Engineer: The target is an IclR-ED domain-containing protein: MKNIRNLTKQTCQMGILKEGNVLYLEKIDADNQVQLKSFIGTSYPAYATSLGKALLVDKSKNELKKLYPQAFQKITEKTLNNIEELYQELKIIKKNKIALESGEMNPQIECMAIGIEHKGKIIAAISISYLLYYSNEKFRETNKKILQEEKNKIEKELSFSFPDLDAIY

The starting design is an 81-residue minibinder: MFKTFEELIKIIEKMFKYAKENKLSEGLAPLPNGLIFFRRYDDDDDFKVIIVYEMPDGKIYRIVAIFKGNTRKKLEIRELQ

Predicted complex (target, then binder):
């Protein structure tokens, strides 16, 4: 069991927030392994995905009400029920700086996500998806470290002045 | 700010040159109505640059260029949902 988890390849997926949904943009991995096929160009409710929760983390309750004027769709029995539950979870995610989603989109899948920041604002998020069967505290810590390293790598490049972006602004 | 795909393709090529000159393998930057991401992919010296951008028609597009060596080998433009 431990060796199987250590041999599991990880693929990061990148997404952005479009209104109340995650829009998937690209895969990021070191060895091109994929736990889930990329659905580039598809969207899913942000309240039911780790990517979405990471992207929503700084939204106020009023902003959430504007994004979700209707009741949440229950995709699984574990999907959050309402904006109040979402808002409480977002406060925890803001404190912990990591979003966890266990079985809310697919009963067998757990996802972990982290926001990519630019000048104090989250502009994108990256995630790792894996079978819930493998989840325990040590496996989650390993995946958290992988996401933190990838976030740092991506944000390090944002610290460079890209001259043509400066000229455009 | 950007009104045409030609302008966005120029930004892609400038990002490729910038990343190559600074030996960067992966990065993400905001644009006025979108973002630009690049990554070096293993094995084949492939370098992918991606823009996701809301054009003046109100639609969001994903623009992908793949470079081998110093040459752009592929360019794809696709409307997203």
């Amino acid at each position: 069991m431990k060796n199987i988890r250590n041999l599991t390849k990880q693929t990061c997926q990148m997404g952005i927030l479009k209104e109340g949904n995650v829009l998937y943009l690209e895969k990021i991995d070191a060895d091109n392994q994929v736990q889930l096929k990329s659905f580039i160009g598809t969207s899913y409710p942000a309240y039911a995905t780790s990517l979405g929760k990471a992207l929503l983390v700084d939204k106020s309750k009023n902003e959430l009400k504007k994004l979700y004027p209707q009741a949440f769709q229950k995709i699984t029995e574990k999907t959050l029920n309402n904006i109040e539950e979402l808002y409480q979870e977002l406060k925890i995610i803001k404190k912990n700086k990591i979003a966890l989603e266990s079985g809310e989109m697919n009963p067998q899948i757990e996802c972990m996500a982290i926001g990519i920041e630019h000048k104090g604002k989250i502009i994108a998020a990256i995630s790792i998806s894996y079978l819930l069967y493998y989840s325990n505290e040590k496996f989650r810590e390993t995946n958290k470290k992988i996401l933190q390293e990838e976030k740092n790598k991506i944000e390090k490049e944002l610290s460079f002045s890209f001259p043509d972006l400066d000229a455009i602004y | 700010m950007f009104k045409t795909f030609e302008e966005l393709i120029k930004i892609i090529e400038k990002m490729f040159k910038y990343a190559k000159e600074n030996k960067l393998s992966e990065g993400l930057a905001p644009l006025p109505n979108g973002l630009i991401f690049f990554r070096r992919y293993d094995d084949d010296d492939d370098f992918k640059v991606i823009i996701v951008y809301e054009m003046p028609d109100g639609k969001i597009y994903r623009i992908v260029a793949i470079f081998k060596g110093n040459t752009r080998k592929k360019l794809e433009i696709r409307e997203l949902q």

Where do they meet?

Analyst: The binder's first strand lies against target Ile116, His118, Ile123 and Ile154, and its first helix covers the region around target Phe162. Its other strands reach the surface around target Leu25, Glu26 and Ile28. All structures and binding outcomes here are computed predictions, with no experimental measurement behind them.

Engineer: What happens with phenylalanine in place of Leu24 and glutamate in place of Phe37 on the binder?

Analyst: That mutant underperforms the start by a wide margin in silico, and cannot be placed reliably on the target. Originally, loop residue Leu24 touches target Glu157, while Phe37, on the second strand, rests against target Met14, Glu26 and Ile28. An acid there plausibly sacrifices hydrophobic contact and repels target Glu26, though either substitution could be responsible.

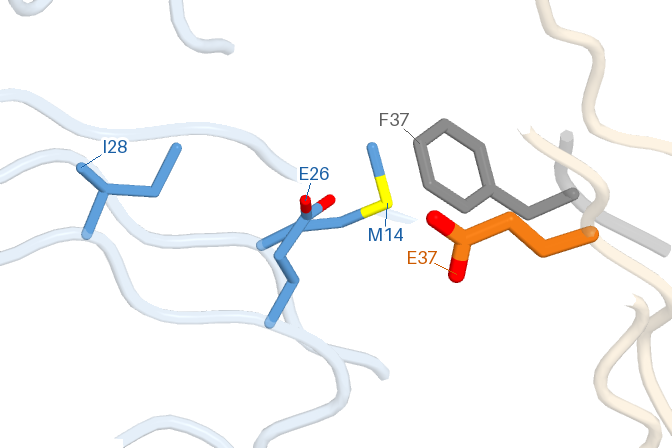
Glutamate (orange) in place of binder Phe37 (gray), with target Met14, Glu26 and Ile28 in blue. Each close-up shows one of several predicted models, with close polar atoms joined by dashes; a bond that most other predictions lack is treated as absent in the text.

Engineer: And valine in place of Leu28, with leucine in place of Tyr41?

Analyst: The pair is predicted to strengthen binding and becomes the running best. On the first strand, the smaller Val28 keeps hydrophobic contact with target Ile116 and Ile123 but loses Ile154. Loop residue 41 gives up hydrogen bonds to target Glu26 and the Lys27 backbone, and only grazes target Lys2. Binder Arg39 gains a salt bridge to target Glu26, which may compensate, but neither substitution can be credited alone.

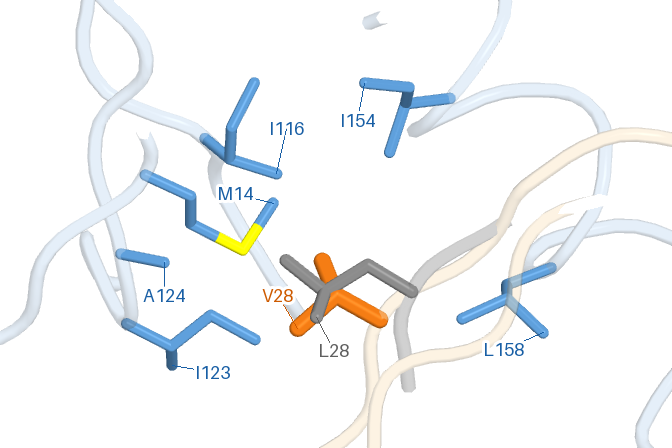
Valine in place of binder Leu28, near target Ile116, Ile123 and Ile154.

Engineer: What about methionine in place of both Leu41 and Ile60?

Analyst: Predicted binding is about the same, so neither is kept. Met41 makes a backbone hydrogen bond to target Lys2, while position 60, on the fourth strand, keeps target Lys18 but loses Leu23. The gains and losses may cancel.

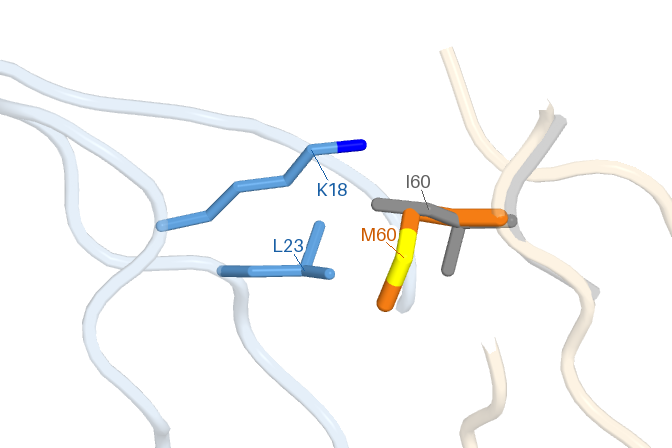
Methionine in place of binder Ile60, with target Lys18 and Leu23.

Engineer: How does asparagine in place of Met15 fare with leucine in place of Pro32?

Analyst: It is predicted to weaken binding greatly. In the helix, Asn15 still meets target Phe162, but a polar amide probably suits that ring less than methionine does. Loop residue 32 loses target Tyr169, and binder Phe2 loses target Ile168. Either substitution could drive the decline.

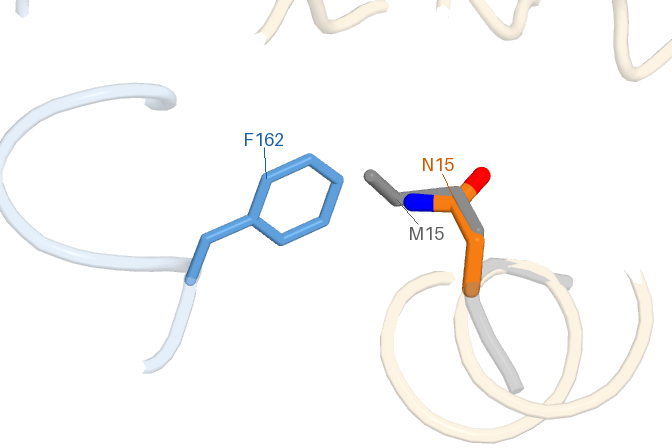
Asparagine in place of binder Met15, beside target Phe162.

Engineer: And threonine in place of Tyr18, with lysine in place of the binder's Glu26?

Analyst: This mutant underperforms the running best in silico. Helix residue 18 keeps target Phe162 and trades Pro163 for Ser161. On the first strand, Lys26 turns a like-charge encounter with target Glu150 into a salt bridge. However, the hydrogen bond to the target's Met1 backbone disappears, and binder Val28 leaves target Ile116 and Ile123, which may cost more than the charge pair gains.

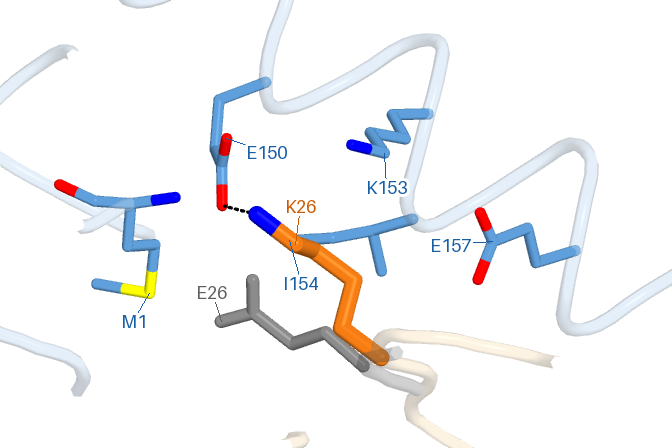
Lysine in place of binder Glu26, with target Met1, Glu150, Lys153 and Ile154.

Engineer: What comes of arginine in place of Tyr18 and aspartate in place of Pro32?

Analyst: Binding is predicted to weaken. Arg18 stays against target Phe162 and adds a salt bridge to Asp164 and a hydrogen bond to the Ser161 backbone. Yet Asp32 only brushes target Tyr169, and binder Ser25 and Glu26 lose hydrogen bonds to target Glu157. Both mutants lacking Pro32 suffer, suggesting that its rigid ring helps seat Tyr169, though neither isolates it.

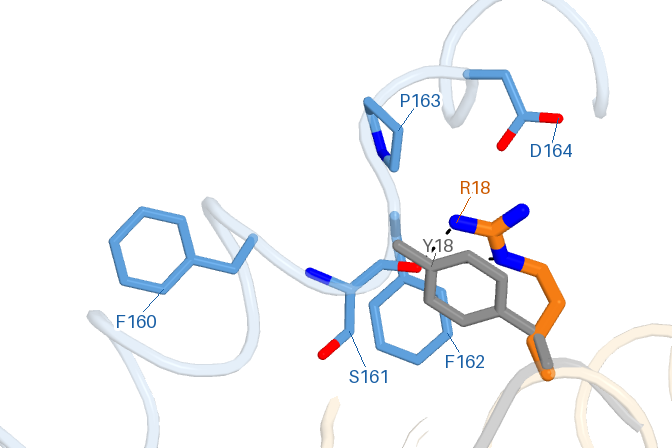
Arginine in place of binder Tyr18, near target Ser161, Phe162 and Asp164.

Engineer: What about glycine in place of Met15 and phenylalanine in place of Pro30?

Analyst: The mutant underperforms severely in silico, with no dependable bound arrangement. In the running best, Met15 touches target Phe162, and first-strand Pro30 sits against target His118 while its backbone bonds to Tyr169. Glycine removes a hydrophobic side chain and may loosen the helix, while phenylalanine may be too bulky for the proline's space.

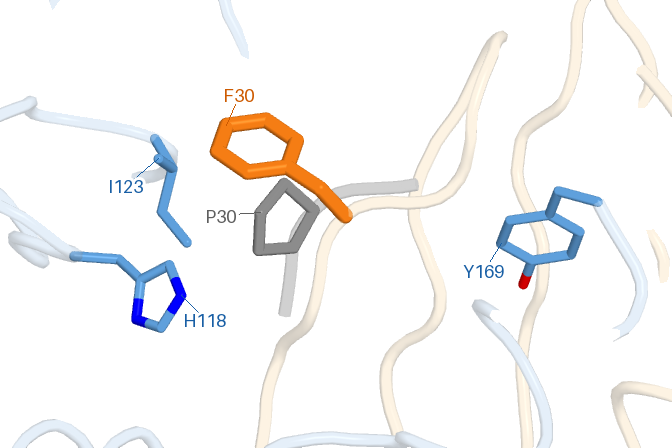
Phenylalanine in place of binder Pro30, with target His118, Ile123 and Tyr169.

Engineer: And tyrosine in place of Phe2, with glutamate in place of Asp46?

Analyst: This outperforms the running best in silico, and both are carried forward. Loop residue 2 loses its hold on target Ile168 and Tyr169, and third-strand residue 46 has no lasting contact before or after, so their own contacts do not explain the gain. New salt bridges elsewhere may contribute, from binder Asp42 to target Arg5 and from binder Asp44 to target Lys2.

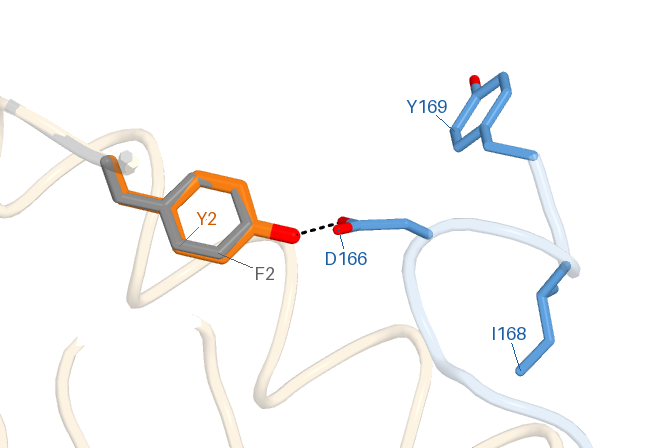
Tyrosine in place of binder Phe2, with target Asp166, Ile168 and Tyr169.

Engineer: How about alanine in place of both Tyr2 and Asp44?

Analyst: That is predicted to weaken binding. Position 2 has no stable contact either way, but Ala44 removes a loop salt bridge to target Lys2. That loss may matter even though binder Asp42 picks up the lysine. Binder Ser25 also loses its hydrogen bonds to target Glu157.

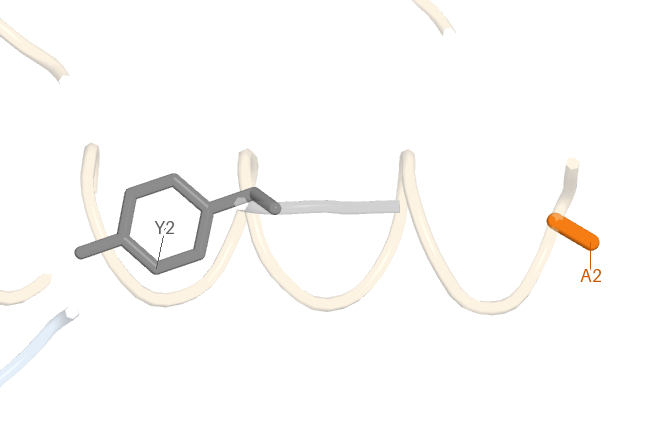
Alanine in place of binder Tyr2, with the old binder laid onto the new pose and no target residue near enough to draw.

Engineer: What does tyrosine in place of Arg39 do on its own?

Analyst: It is predicted to strengthen binding and joins the running best. On the second strand, arginine forms a salt bridge with target Glu26 and touches Ile28. Tyrosine hydrogen-bonds to that glutamate and lies against both residues, so a ring with a polar tip seems to suit this mixed surface. Binder Val28 also regains target Ile154, and binder Phe37 reaches target Leu25.

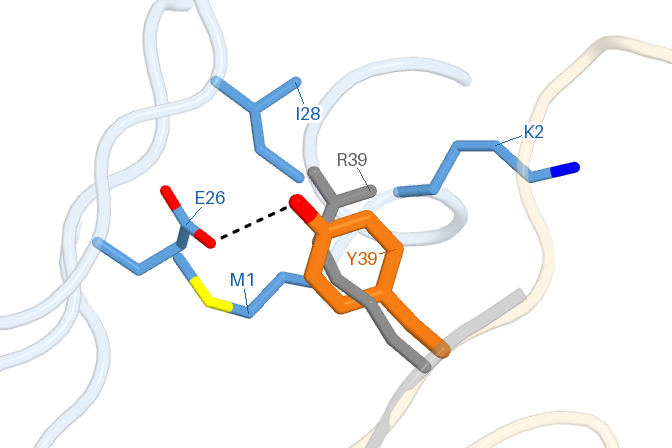
Tyrosine in place of binder Arg39, beside target Glu26 and Ile28.

Engineer: And valine in place of Lys14, with asparagine in place of Tyr18?

Analyst: The mutant roughly matches the running best in silico and is not kept. Helix residue 14 loses target Phe162 and its salt bridge to Asp164, merely skimming Ile168. Asn18 keeps the hydrogen bond to the target's Ser161 backbone but loses Phe162. These contacts appear replaceable, perhaps because binder Leu24 now meets Phe162.

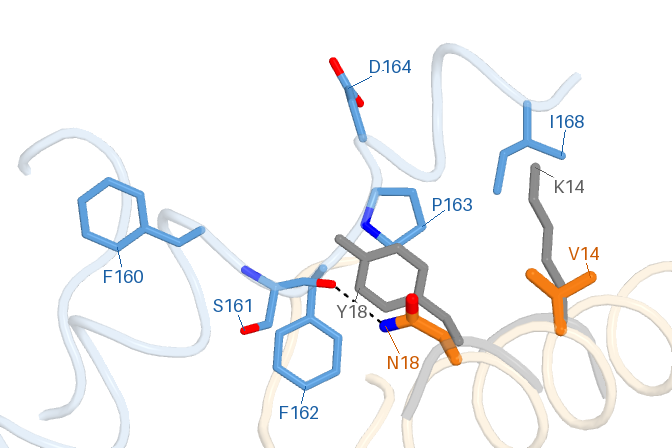
Asparagine in place of binder Tyr18 and valine in place of Lys14, near target Ser161, Phe162, Asp164 and Ile168.

Engineer: What about arginine in place of the binder's Glu26, with isoleucine in place of Leu31?

Analyst: It underperforms in silico. Arg26 forms salt bridges with target Glu150 and Glu157 but loses the bond to the Met1 backbone. On the same strand, residue 31 trades its backbone hydrogen bond to target Tyr169 for packing. As in the lysine mutant, binder Val28 leaves target Ile116 and Ile123, hinting that a long positive side chain at 26 shifts this strand.

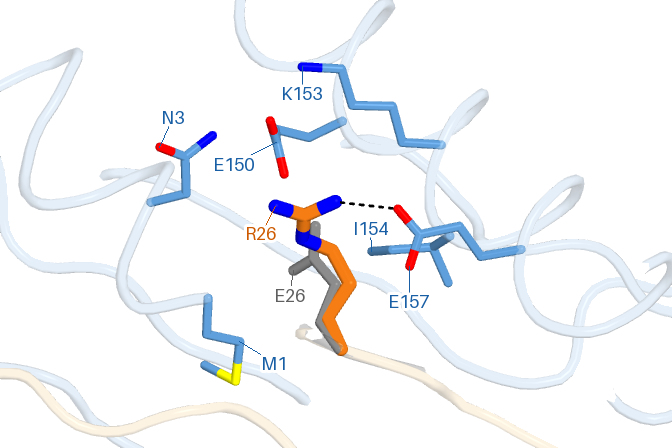
Arginine in place of binder Glu26, with target Met1, Glu150, Ile154 and Glu157.

Engineer: And isoleucine in place of Met15 alone?

Analyst: Predicted binding is essentially unchanged, so methionine stays. Ile15 loses target Phe162 and only just reaches Leu165. That Phe162 contact therefore seems dispensable, and the asparagine and glycine mutants may instead reflect a less stable helix or their accompanying proline substitutions.

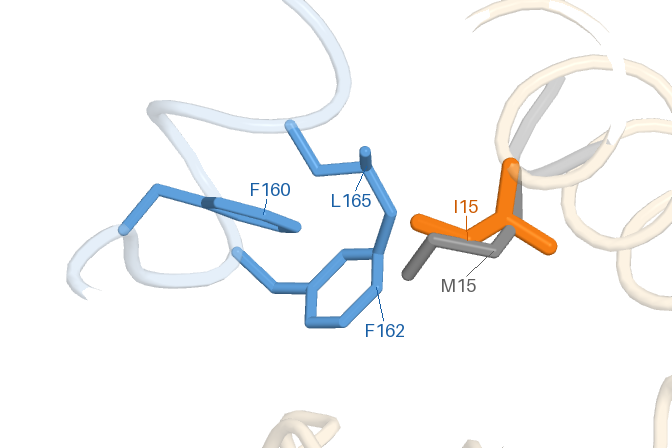
Isoleucine in place of binder Met15, near target Phe160, Phe162 and Leu165.

Engineer: How does tyrosine fare in place of both Asp42 and Glu54?

Analyst: The pair is predicted to weaken binding. Loop residue 42 exchanges a salt bridge with target Arg5 for contact with Lys2. Third-strand residue 54 loses its salt bridge with target Lys18, and now only grazes that lysine and Ile16. These basic target residues probably prefer acidic partners, although the effects cannot be separated.

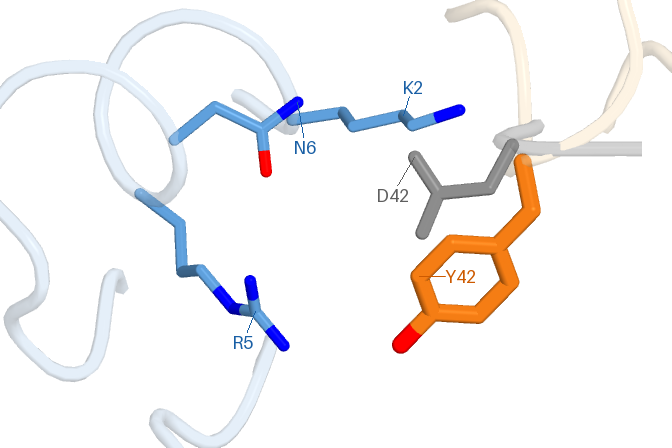
Tyrosine in place of binder Asp42, with target Lys2, Arg5 and Asn6.

Engineer: And tyrosine in place of Arg40?

Analyst: It performs about level with the running best in silico and is not adopted. This second-strand position loses its backbone hydrogen bond to target Lys2, leaving a glancing contact, which suggests that the bond contributes little.

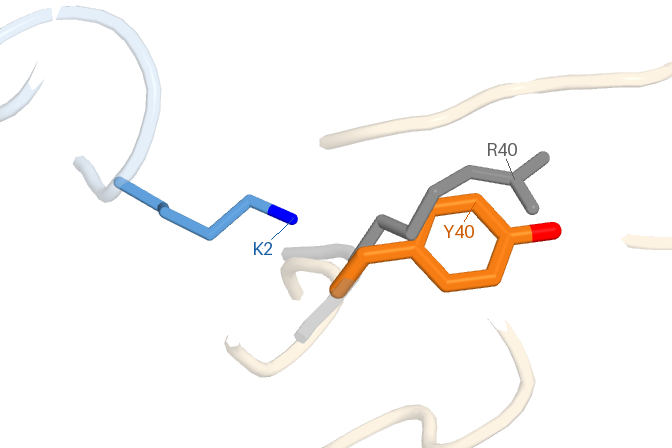
Tyrosine in place of binder Arg40, beside target Lys2.

Engineer: Which design is best overall?

Analyst: It carries tyrosine in place of Phe2, valine in place of Leu28, tyrosine in place of Arg39, leucine in place of Tyr41 and glutamate in place of Asp46. It far outperforms the start in silico, with a confidently predicted interface. Its sequence is: MYKTFEELIKIIEKMFKYAKENKLSEGVAPLPNGLIFFYRLDDDDEFKVIIVYEMPDGKIYRIVAIFKGNTRKKLEIRELQ

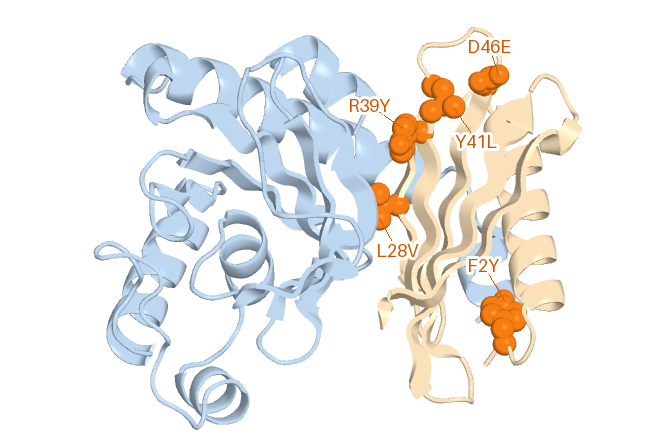
The final complex, with the target pale blue, the binder pale orange and side chains that differ from the start as orange spheres.

Engineer: So what does this target want from a binder?

Analyst: The predictions favor compact nonpolar side chains along the first strand and its following loop: Val28 against target Ile116, Ile123 and Ile154, Pro30 against His118, and Pro32 against Tyr169. Around target Glu26, they favor aromatic Phe37 and Tyr39, the latter being the only gain traced to a single substitution. Binder Lys48 and Arg62 also pair with that glutamate, but are untested. Acids at binder positions 42, 44 and 54 appear to suit target Arg5, Lys2 and Lys18, respectively. The helix is more tolerant, accepting isoleucine at 15, or valine at 14 together with asparagine at 18.

The predictions disfavor mutants that replace those prolines, remove those acids, or put glutamate at 37, asparagine or glycine at 15, or a positive side chain at binder position 26. Each of these warnings rests on paired substitutions, but the mutants at 26 suggest that a new salt bridge is a poor trade when it disturbs the hydrophobic packing nearby.